# Substitutions in a minibinder against a YdhG-like domain-containing protein

The target is a YdhG-like domain-containing protein.

Target sequence: MKQLDDFYLKQEEPVKGVFLALKDIILKQDHNITHVLKYGMPFFCYKGKMFCYLWIHKKLKQPYIGIVEGKHFDEPFLIQEARSRMKIMMLNAGKDLPLEQIESILQKALNLYRSGIIKV

Starting binder sequence: SLESLLAQLEALYESLKASKDKVGFMKKVFKRFADKTIDGVSDPKDRKAIKKMFEEAKQVAKTRPSVGFYYVKYIIQKAIEIERAAQ

Predicted starting complex, target first:
Amino acid sequence: MKQLDDFYLKQEEPVKGVFLALKDIILKQDHNITHVLKYGMPFFCYKGKMFCYLWIHKKLKQPYIGIVEGKHFDEPFLIQEARSRMKIMMLNAGKDLPLEQIESILQKALNLYRSGIIKV
Amino acid sequence: SLESLLAQLEALYESLKASKDKVGFMKKVFKRFADKTIDGVSDPKDRKAIKKMFEEAKQVAKTRPSVGFYYVKYIIQKAIEIERAAQ
């Protein structure tokens, strides 16, 4: 059993279902996306370059999508906090997923890599 | 086939996104896909495991239907993996 599968299956609800859904959503955005465990966290790479990850906010106890090159985006739902490059999209595990918003930001993030703004 | 069920489910994604009653939509998804997926699994212990996963996904879908949709997708993919390993 893969270390990544163990990570997802060990999660407790309501986060487990959110992470399983986000994994599939992210992987479907582009056939060049690969999935790895780094720093104990699920990371997603476009042609070998990390572009997003999944984690739980310690204080808020809610899941989020981390955007590795988040400094390129000013959407008000992306939160920087103490980060210098990365931003996060907070989710509420008790509410349904904002599918269109999630897909929109993922495509915008991938386009940084597709266009060569972020060199792969 | 299980692969056909997965393709059929994936074809419903845009309809789920557009639905004004996603909870009701997911009730129809469970009626359409759950028993067919379970019946596609040859081993009785694996069928029981798949059935339990559908019961869990039904609970999730009551308040988070989009998450429930991806649970159903995950369950069908798991059933495919199980049956391929049994061949």
């Amino acid at each position: 059993m893969k270390q990544l599968d163990d990570f997802y299956l060990k999660q407790e609800e309501p986060v487990k279902g959110v992470f399983l859904a986000l994994k599939d959503i992210i992987l479907k955005q582009d056939h060049n996306i690969t999935h790895v465990l780094k720093y104990g966290m699920p990371f997603f790479c476009y042609k070998g370059k990390m572009f997003c990850y999944l984690w739980i906010h310690k204080k808020l106890k809610q899941p989020y999508i981390g955007i590795v090159e988040g400094k390129h985006f000013d959407e008000p739902f992306l939160i920087q906090e103490a980060r210098s490059r990365m931003k996060i999209m907070m989710l509420n595990a008790g509410k349904d997923l904002p599918l269109e918003q999630i897909e929109s930001i993922l495509q915008k993030a991938l386009n940084l890599y597709r266009s060569g703004i972020i060199k792969v | 086939s299980l692969e056909s069920l997965l393709a059929q489910l994936e074809a419903l994604y845009e309809s789920l996104k557009a639905s004004k009653d996603k909870v009701g939509f997911m009730k129809k998804v469970f009626k359409r896909f759950a028993d067919k997926t379970i019946d596609g699994v040859s081993d009785p212990k694996d069928r029981k495991a798949i059935k339990k996963m559908f019961e869990e996904a039904k609970q999730v879908a009551k308040t988070r239907p989009s998450v429930g949709f991806y649970y159903v997708k995950y369950i069908i993919q798991k059933a495919i993996e199980i049956e391929r390993a049994a061949q």

All structures and binding outcomes here are computational predictions, and none has been measured.

## Y13W

Each mutant is built on the best design so far, called the parent, which is initially the starting binder. Y13W replaces a helix 1 tyrosine that rests against target L99 and E103 and hydrogen bonds to E103.

Next to the parent, this mutant is predicted to bind worse. W13 keeps only the L99 contact, probably because the indole cannot stand in for the tyrosine hydroxyl at E103. The parent is retained.

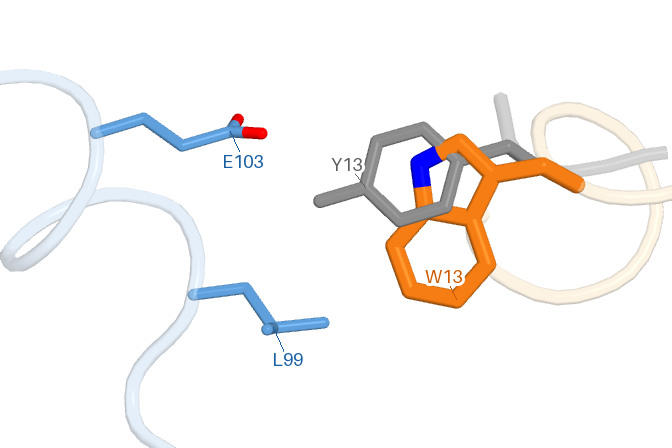
Y13W is shown with the old side chain in gray, the new one in orange, and target L99 and E103 in blue. These views use one predicted model apiece and draw its polar contacts as dashes; the discussion ignores those that don't recur across predictions.

## S66Q and Y74F

In binder helix 4, S66 hydrogen bonds to target D96 through both backbone and side chain and touches L99. Binder Y74 lies against target L20.

The pair gives a computed loss in affinity and is dropped. Q66 keeps the D96 bonds and adds one to the backbone of target L97, while F74 reaches target L9 as well as L20. However, binder Y13 leaves target L99, and binder Y71 leaves target E13 and G17. These losses may outweigh the local gains.

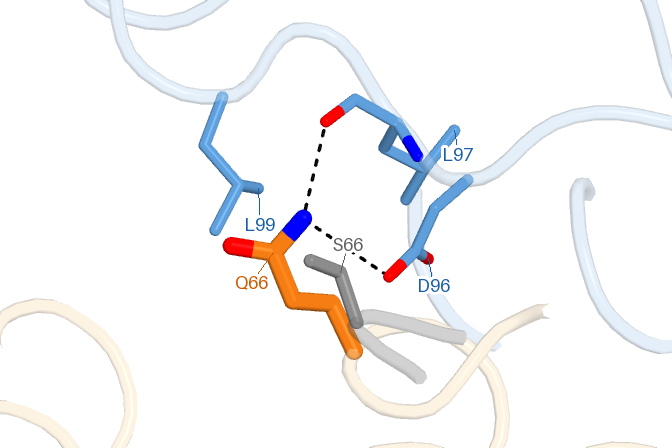
S66Q is shown beside target D96, L97 and L99.

## E10H and P65D

Binder E10, in helix 1, makes no lasting contact with the target. P65, at the start of helix 4, sits against target D96.

With E10H and P65D, the modelled association deteriorates sharply, so the parent stands. H10 likewise finds no steady partner, while D65 places a carboxylate near that of D96. Charge repulsion is a likely cause, although the substitutions are not tested separately.

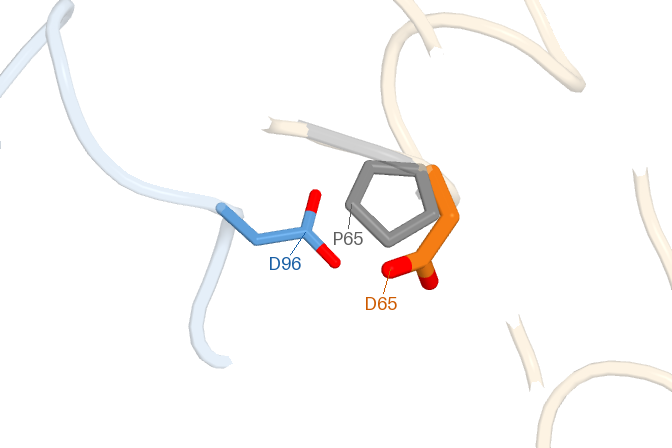
P65D is shown with target D96.

## P65H and V67L

Both positions lie early in helix 4, where P65 meets target D96 and V67 fits against target G17 and L97.

Once both are substituted, binding is expected to decrease, and neither is kept. H65 bonds to D96 through its backbone, and L67 trades L97 for target V18. Binder Y74 gains hydrogen bonds to the target backbone, but binder R64 loses its links to target E13 and P14. The larger residues may disturb the adjoining loop.

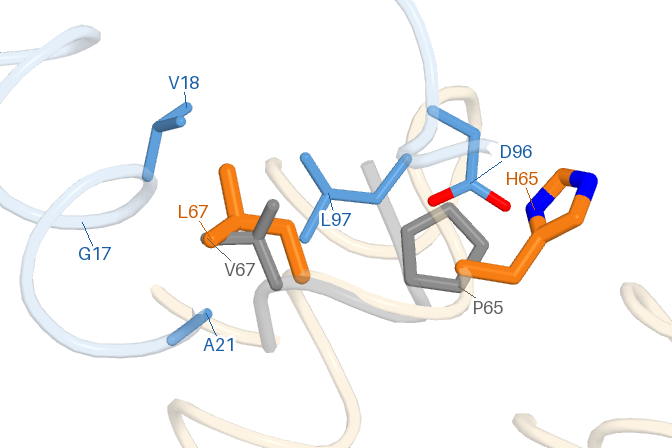
V67L and P65H are shown among target G17, V18, D96 and L97.

## K22E

Binder K22, in helix 2, only grazes target D96. K22E reverses its charge.

For K22E, predicted binding is lower, and the lysine stays. E22 brings a negative charge close to D96, which suggests that even a peripheral residue can matter through electrostatic repulsion.

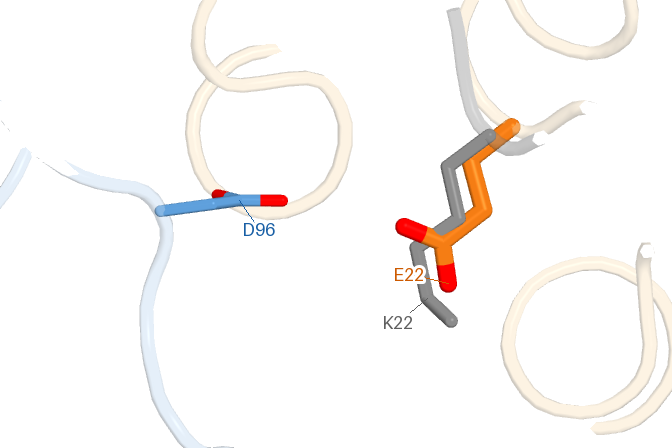
K22E is shown near target D96.

## V67R

V67R puts a long, positive side chain in place of the helix 4 valine that contacts target G17 and L97.

Compared with the parent, the mutant is predicted to bind about equally well. R67 preserves both contacts, adds target V18 and forms a salt bridge with target E13. Meanwhile, binder R64 loses its own bridge to E13 and its hold on target P14, so gains and losses plausibly cancel. The parent keeps V67.

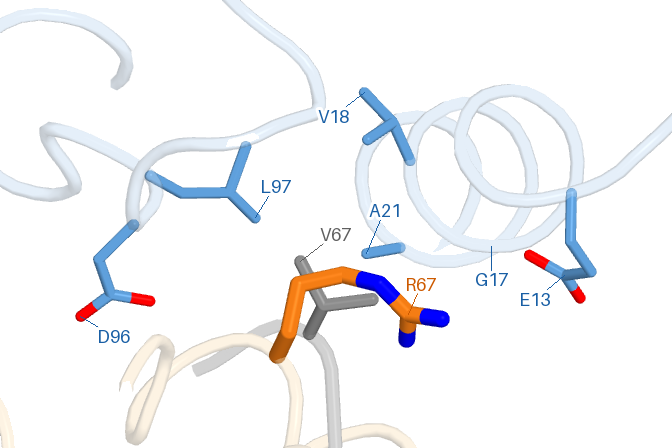
V67R is shown with target E13, G17, V18, D96 and L97.

## S66V

S66V removes the helix 4 hydroxyl that hydrogen bonds to target D96, at a position that also contacts target L99.

The result is a predicted loss in affinity. V66 lies against target D96, L97 and L99 and keeps the backbone bond, but its side chain cannot hydrogen bond. Extra nonpolar contact seems a poor exchange for a small polar group here, and serine is retained.

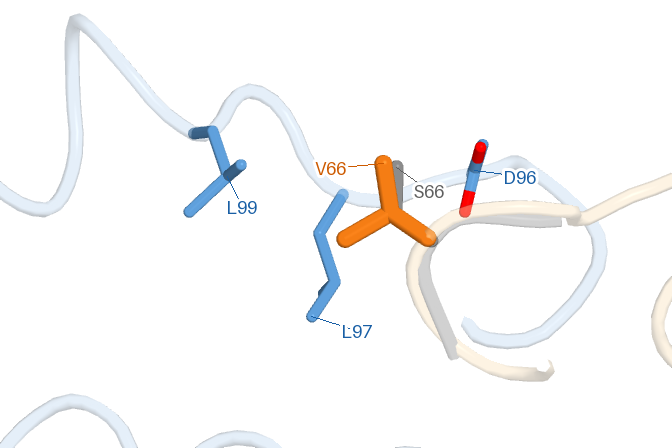
S66V is shown against target D96, L97 and L99.

## T63Y and R64L

Binder T63, in helix 3, brushes target D96. R64, in the following loop, forms a salt bridge with target E13, hydrogen bonds to the target backbone at P14 and A93, and lies along G94 to D96.

With T63Y and R64L, association appears to weaken in the model, and the pair is discarded. Y63 remains marginal, while L64 touches target A93 to K95 without any polar bonds. Losing the arginine's network is the likelier explanation, though a cost from Y63 cannot be excluded.

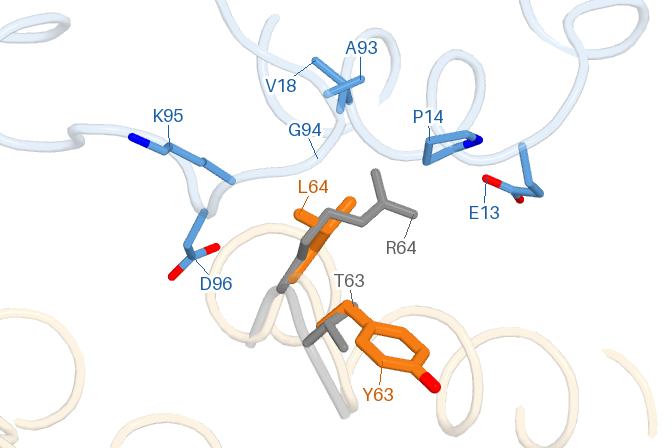
R64L and T63Y are shown with target E13, P14 and A93 to D96.

## P65R and Y70H

In helix 4, P65 contacts target D96, and Y70 covers A21, D24 and I25 on a target helix.

With both replaced, binding is expected to fall below that of the parent, which is kept. R65 makes a backbone bond to D96, H70 retains the tyrosine's partners and hydrogen bonds to D24, and binder Y13 loses target L99. The cost could lie in giving up proline's rigidity or in placing a more polar ring over A21 and I25.

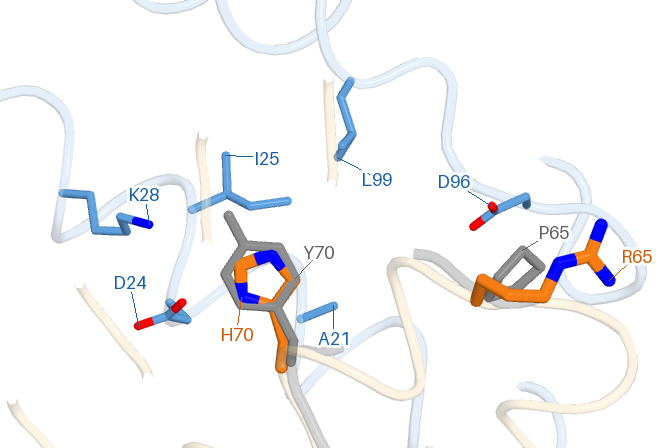
Y70H and P65R are shown with target A21, D24, I25 and D96.

## V67A and K73Y

Binder V67 sits against target G17 and L97. Farther along helix 4, K73 forms a salt bridge with target D24.

For this pair, computed binding is much lower, and the parent is unchanged. A67 only skims the target, Y73 touches D24 without pairing charges, and binder Y71 loses target E13 and G17. Both poorer packing and the missing salt bridge may contribute.

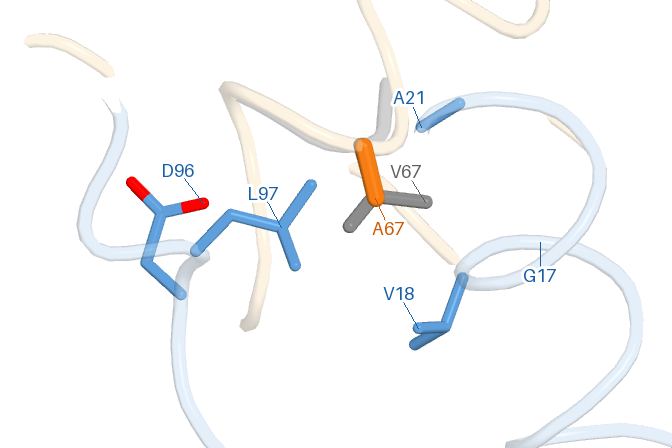
V67A is shown among target G17, A21, D96 and L97.

## K17Y and P65Y

Binder K17, in helix 1, contacts target L99 and forms a salt bridge with E103. Binder P65 adjoins target D96.

Relative to the parent, the double mutant is predicted to bind worse and is set aside. Y17 spreads over target L99, E100 and E103, but a hydrogen bond replaces the salt bridge, and binder Y13 loses its own bond to E103. Y65 hardly reaches D96. Weaker pairing with E103 may be part of the cost, despite new contacts elsewhere.

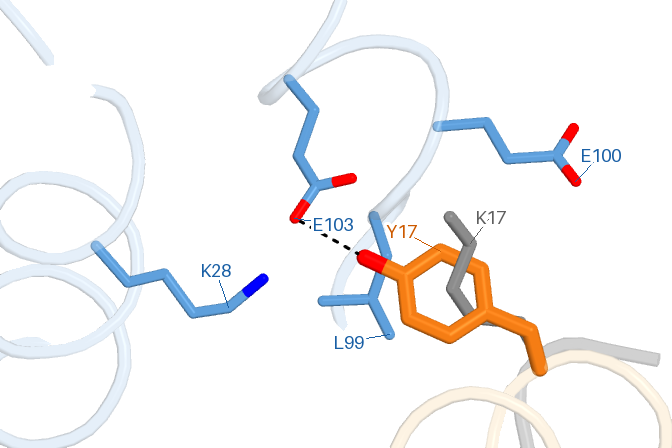
K17Y is shown beside target L99, E100 and E103.

## Y70F

Y70F removes the hydroxyl from the helix 4 ring that covers target A21, D24 and I25.

This mutant shows a predicted gain in affinity and becomes the parent. F70 touches the same residues. Elsewhere, binder K17 settles against target E103, while binder Y13 and Y74 lose target L99 and L20, respectively. The contacts do not readily explain the gain, but this partly nonpolar patch may prefer a side chain with no hydroxyl to desolvate.

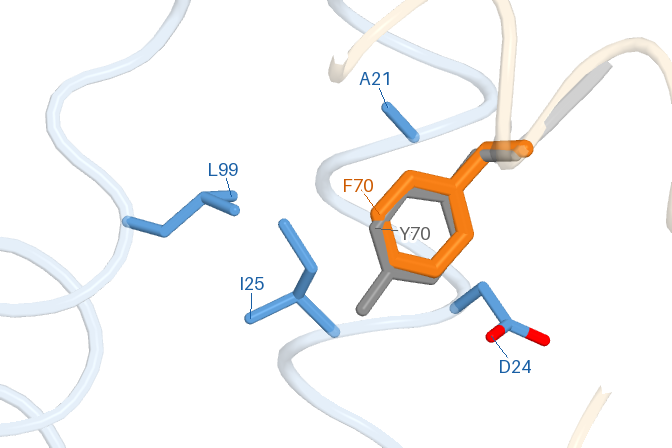
Y70F is shown over target A21, D24 and I25.

## S66F and F70L

In helix 4 of the new parent, S66 hydrogen bonds to target D96, and F70 rests on target A21, D24 and I25.

With S66F and F70L, the modelled association deteriorates, so the Y70F parent remains. L70 keeps the ring's partners, whereas F66 loses the side-chain bond to D96. Binder E56 gains a salt bridge with target K16, but binder Y13 loses target K28 and E103. The resemblance to S66V suggests a cost at position 66.

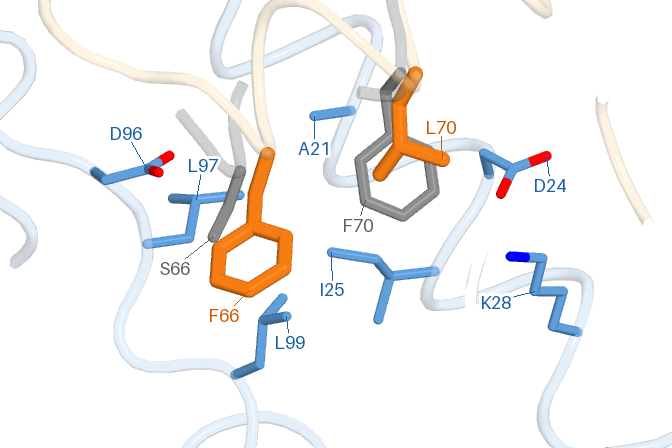
F70L and S66F are shown with target A21, D24, I25, D96 and L99.

## K17Y and V67Q

Binder K17 lies against target L99 and pairs with the charge of E103, while binder V67 contacts target G17 and L97.

After these substitutions, binding is expected to decrease, and neither is carried forward. Y17 adds contact with target E100 but has no salt bridge. Q67 bonds to the backbone of target K95 and leaves G17, and binder R64 loses target P14. Either substitution could account for the decline.

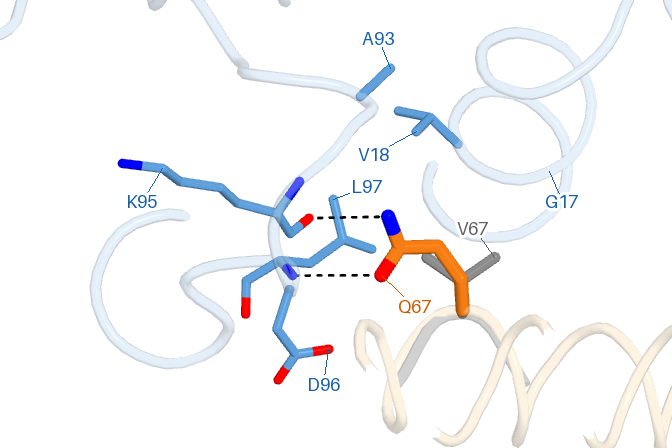
V67Q is shown among target G17, K95, D96 and L97.

## Y71L and Q77R

In helix 4, Y71 touches target E13 and G17 and hydrogen bonds to E13. Binder Q77 has no regular partner on the target.

For Y71L with Q77R, predicted binding is higher, and both join Y70F in the parent. L71 makes only light contact with target G17 and L20, R77 forms a salt bridge with target D24, and binder Y74 regains L20. The added charge pair is a plausible source of the gain, but neither substitution is tested alone.

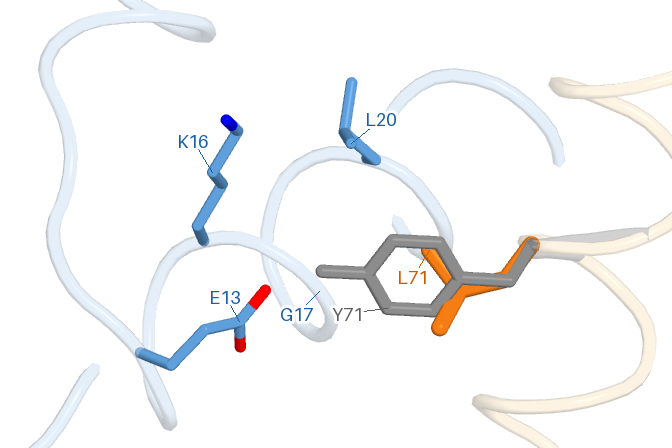
Y71L is shown with target E13, K16, G17 and L20.

## S66I and F70V

These substitutions place branched, nonpolar residues in helix 4, where S66 bonds to target D96 and F70 spans target A21, D24 and I25.

The mutant suffers a large computed loss in affinity and is dropped. I66 lacks the side-chain bond to D96, and V70 no longer reaches I25. Binder K73 also comes near the like charge of target K28. Weakening neighboring anchors together may explain the size of the loss.

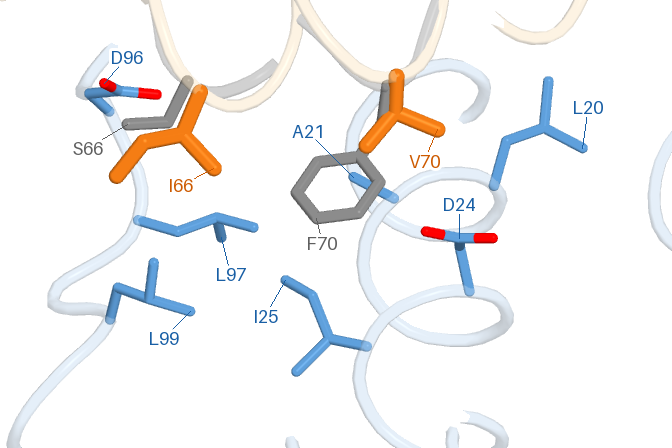
S66I and F70V are shown with target A21, D24, I25, D96 and L99.

## K22M and P65Y

K22, in helix 2, lies at the fringe of target D96 and L99, and P65, in helix 4, rests against D96.

With K22M and P65Y, predicted association weakens, leaving the parent in place. M22 stays peripheral, and Y65 touches D96 and bonds to it through the backbone, while binder R64 loses contact with D96. Removing a positive charge near this aspartate, or the proline's constraint, may cost more than the new contacts return.

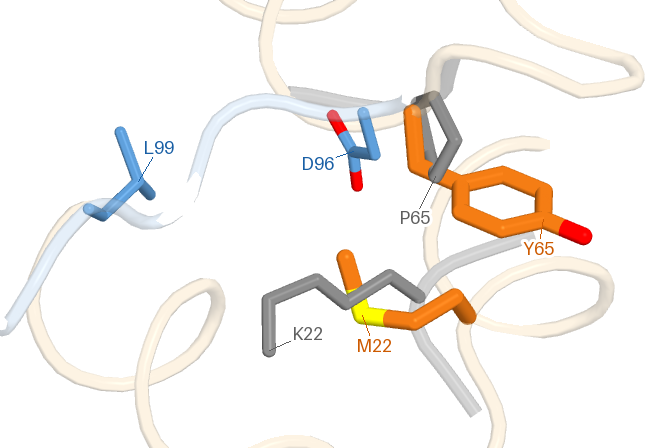
P65Y and K22M are shown near target D96 and L99.

## V60I and F70L

Binder V60, in helix 3, has no persistent target contact. F70, in helix 4, covers target A21, D24 and I25.

Once both substitutions are made, binding is expected to increase, and this mutant becomes the parent. I60 just reaches target E13, and L70 keeps the ring's partners. Binder Y13 and L71 settle against target L99 and G17, respectively, perhaps reflecting a closer overall fit. F70L has now accompanied both a loss and a gain, so its own contribution is unresolved.

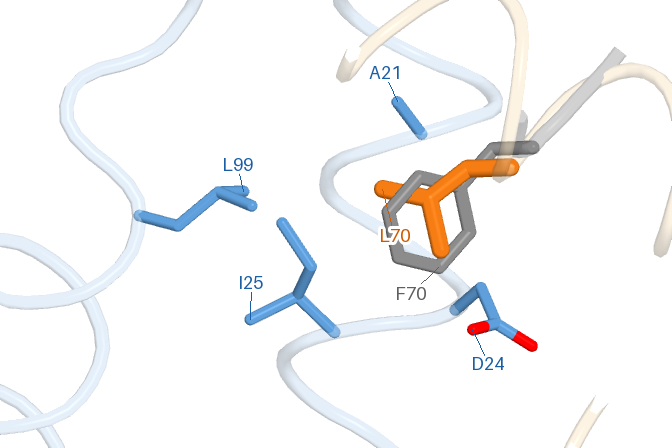
F70L is shown over target A21, D24 and I25.

## V67G

V67G removes the side chain of a helix 4 residue that contacts target G17 and L97 and bonds through its backbone to target D96.

For V67G, predicted binding is far lower, and valine is retained. G67 makes only glancing contacts, and the binder shifts on the target. Binder R64 loses its bond to target P14, while binder L70 and L71 leave target D24 and G17. A side chain here probably helps seat the helix, and glycine may also make the helix less stable.

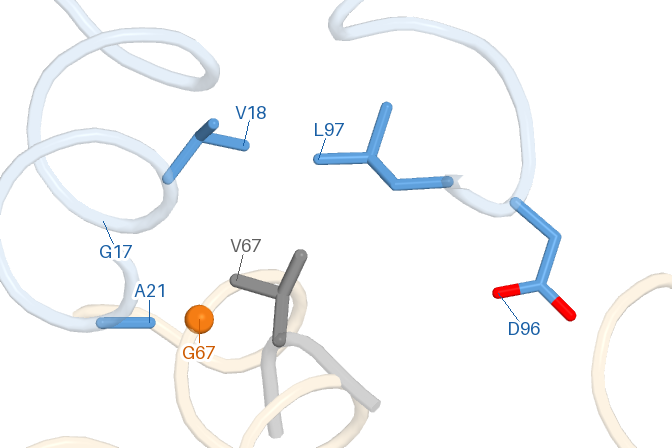
V67G is shown among target G17, V18, A21, D96 and L97.

## The design with V60I, Y70L, Y71L and Q77R

The best design of the series carries these four substitutions and is predicted to bind far better than the starting binder, with a confidently modelled interface.

Final binder sequence: SLESLLAQLEALYESLKASKDKVGFMKKVFKRFADKTIDGVSDPKDRKAIKKMFEEAKQIAKTRPSVGFLLVKYIIRKAIEIERAAQ

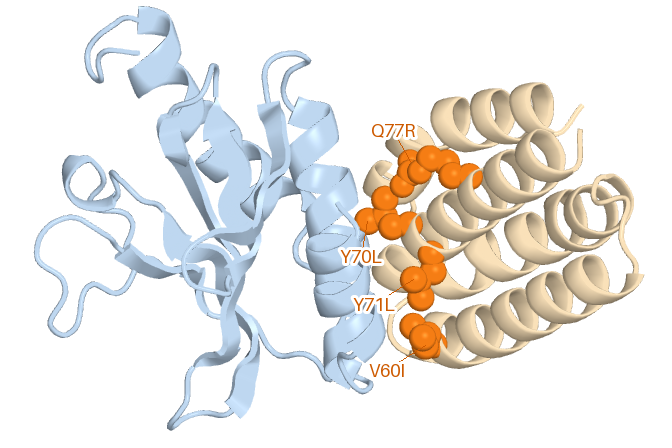
The final complex is shown with the target in pale blue, the binder in pale orange, and side chains that differ from the start as orange spheres.

## What the target wants from a binder

The predictions favor an interface carried by binder helix 4 and the loop before it. R64 hydrogen bonds to the target backbone at P14 and A93, while binder P65 and the small, polar S66 meet target D96. Every mutant replacing one of these binder residues fares worse, although only S66 is changed alone. Position 67 appears to need a side chain that reaches both target G17 and L97, as valine and arginine do.

Farther along the helix, the predictions favor a nonpolar residue at 70, phenylalanine or leucine, large enough to reach target I25. Binder L71 and Y74 cover target L20, and the positive K73 and R77 pair with target D24. From helix 1, Y13 and K17 rest on target L99 and offer E103 a hydrogen bond and a salt bridge.

The predictions argue against negative charge near target D96, tryptophan at binder position 13, larger residues at 66 and very small ones at 67. They also discourage giving up the salt bridges of binder K17 and K73, although that evidence comes only from paired substitutions.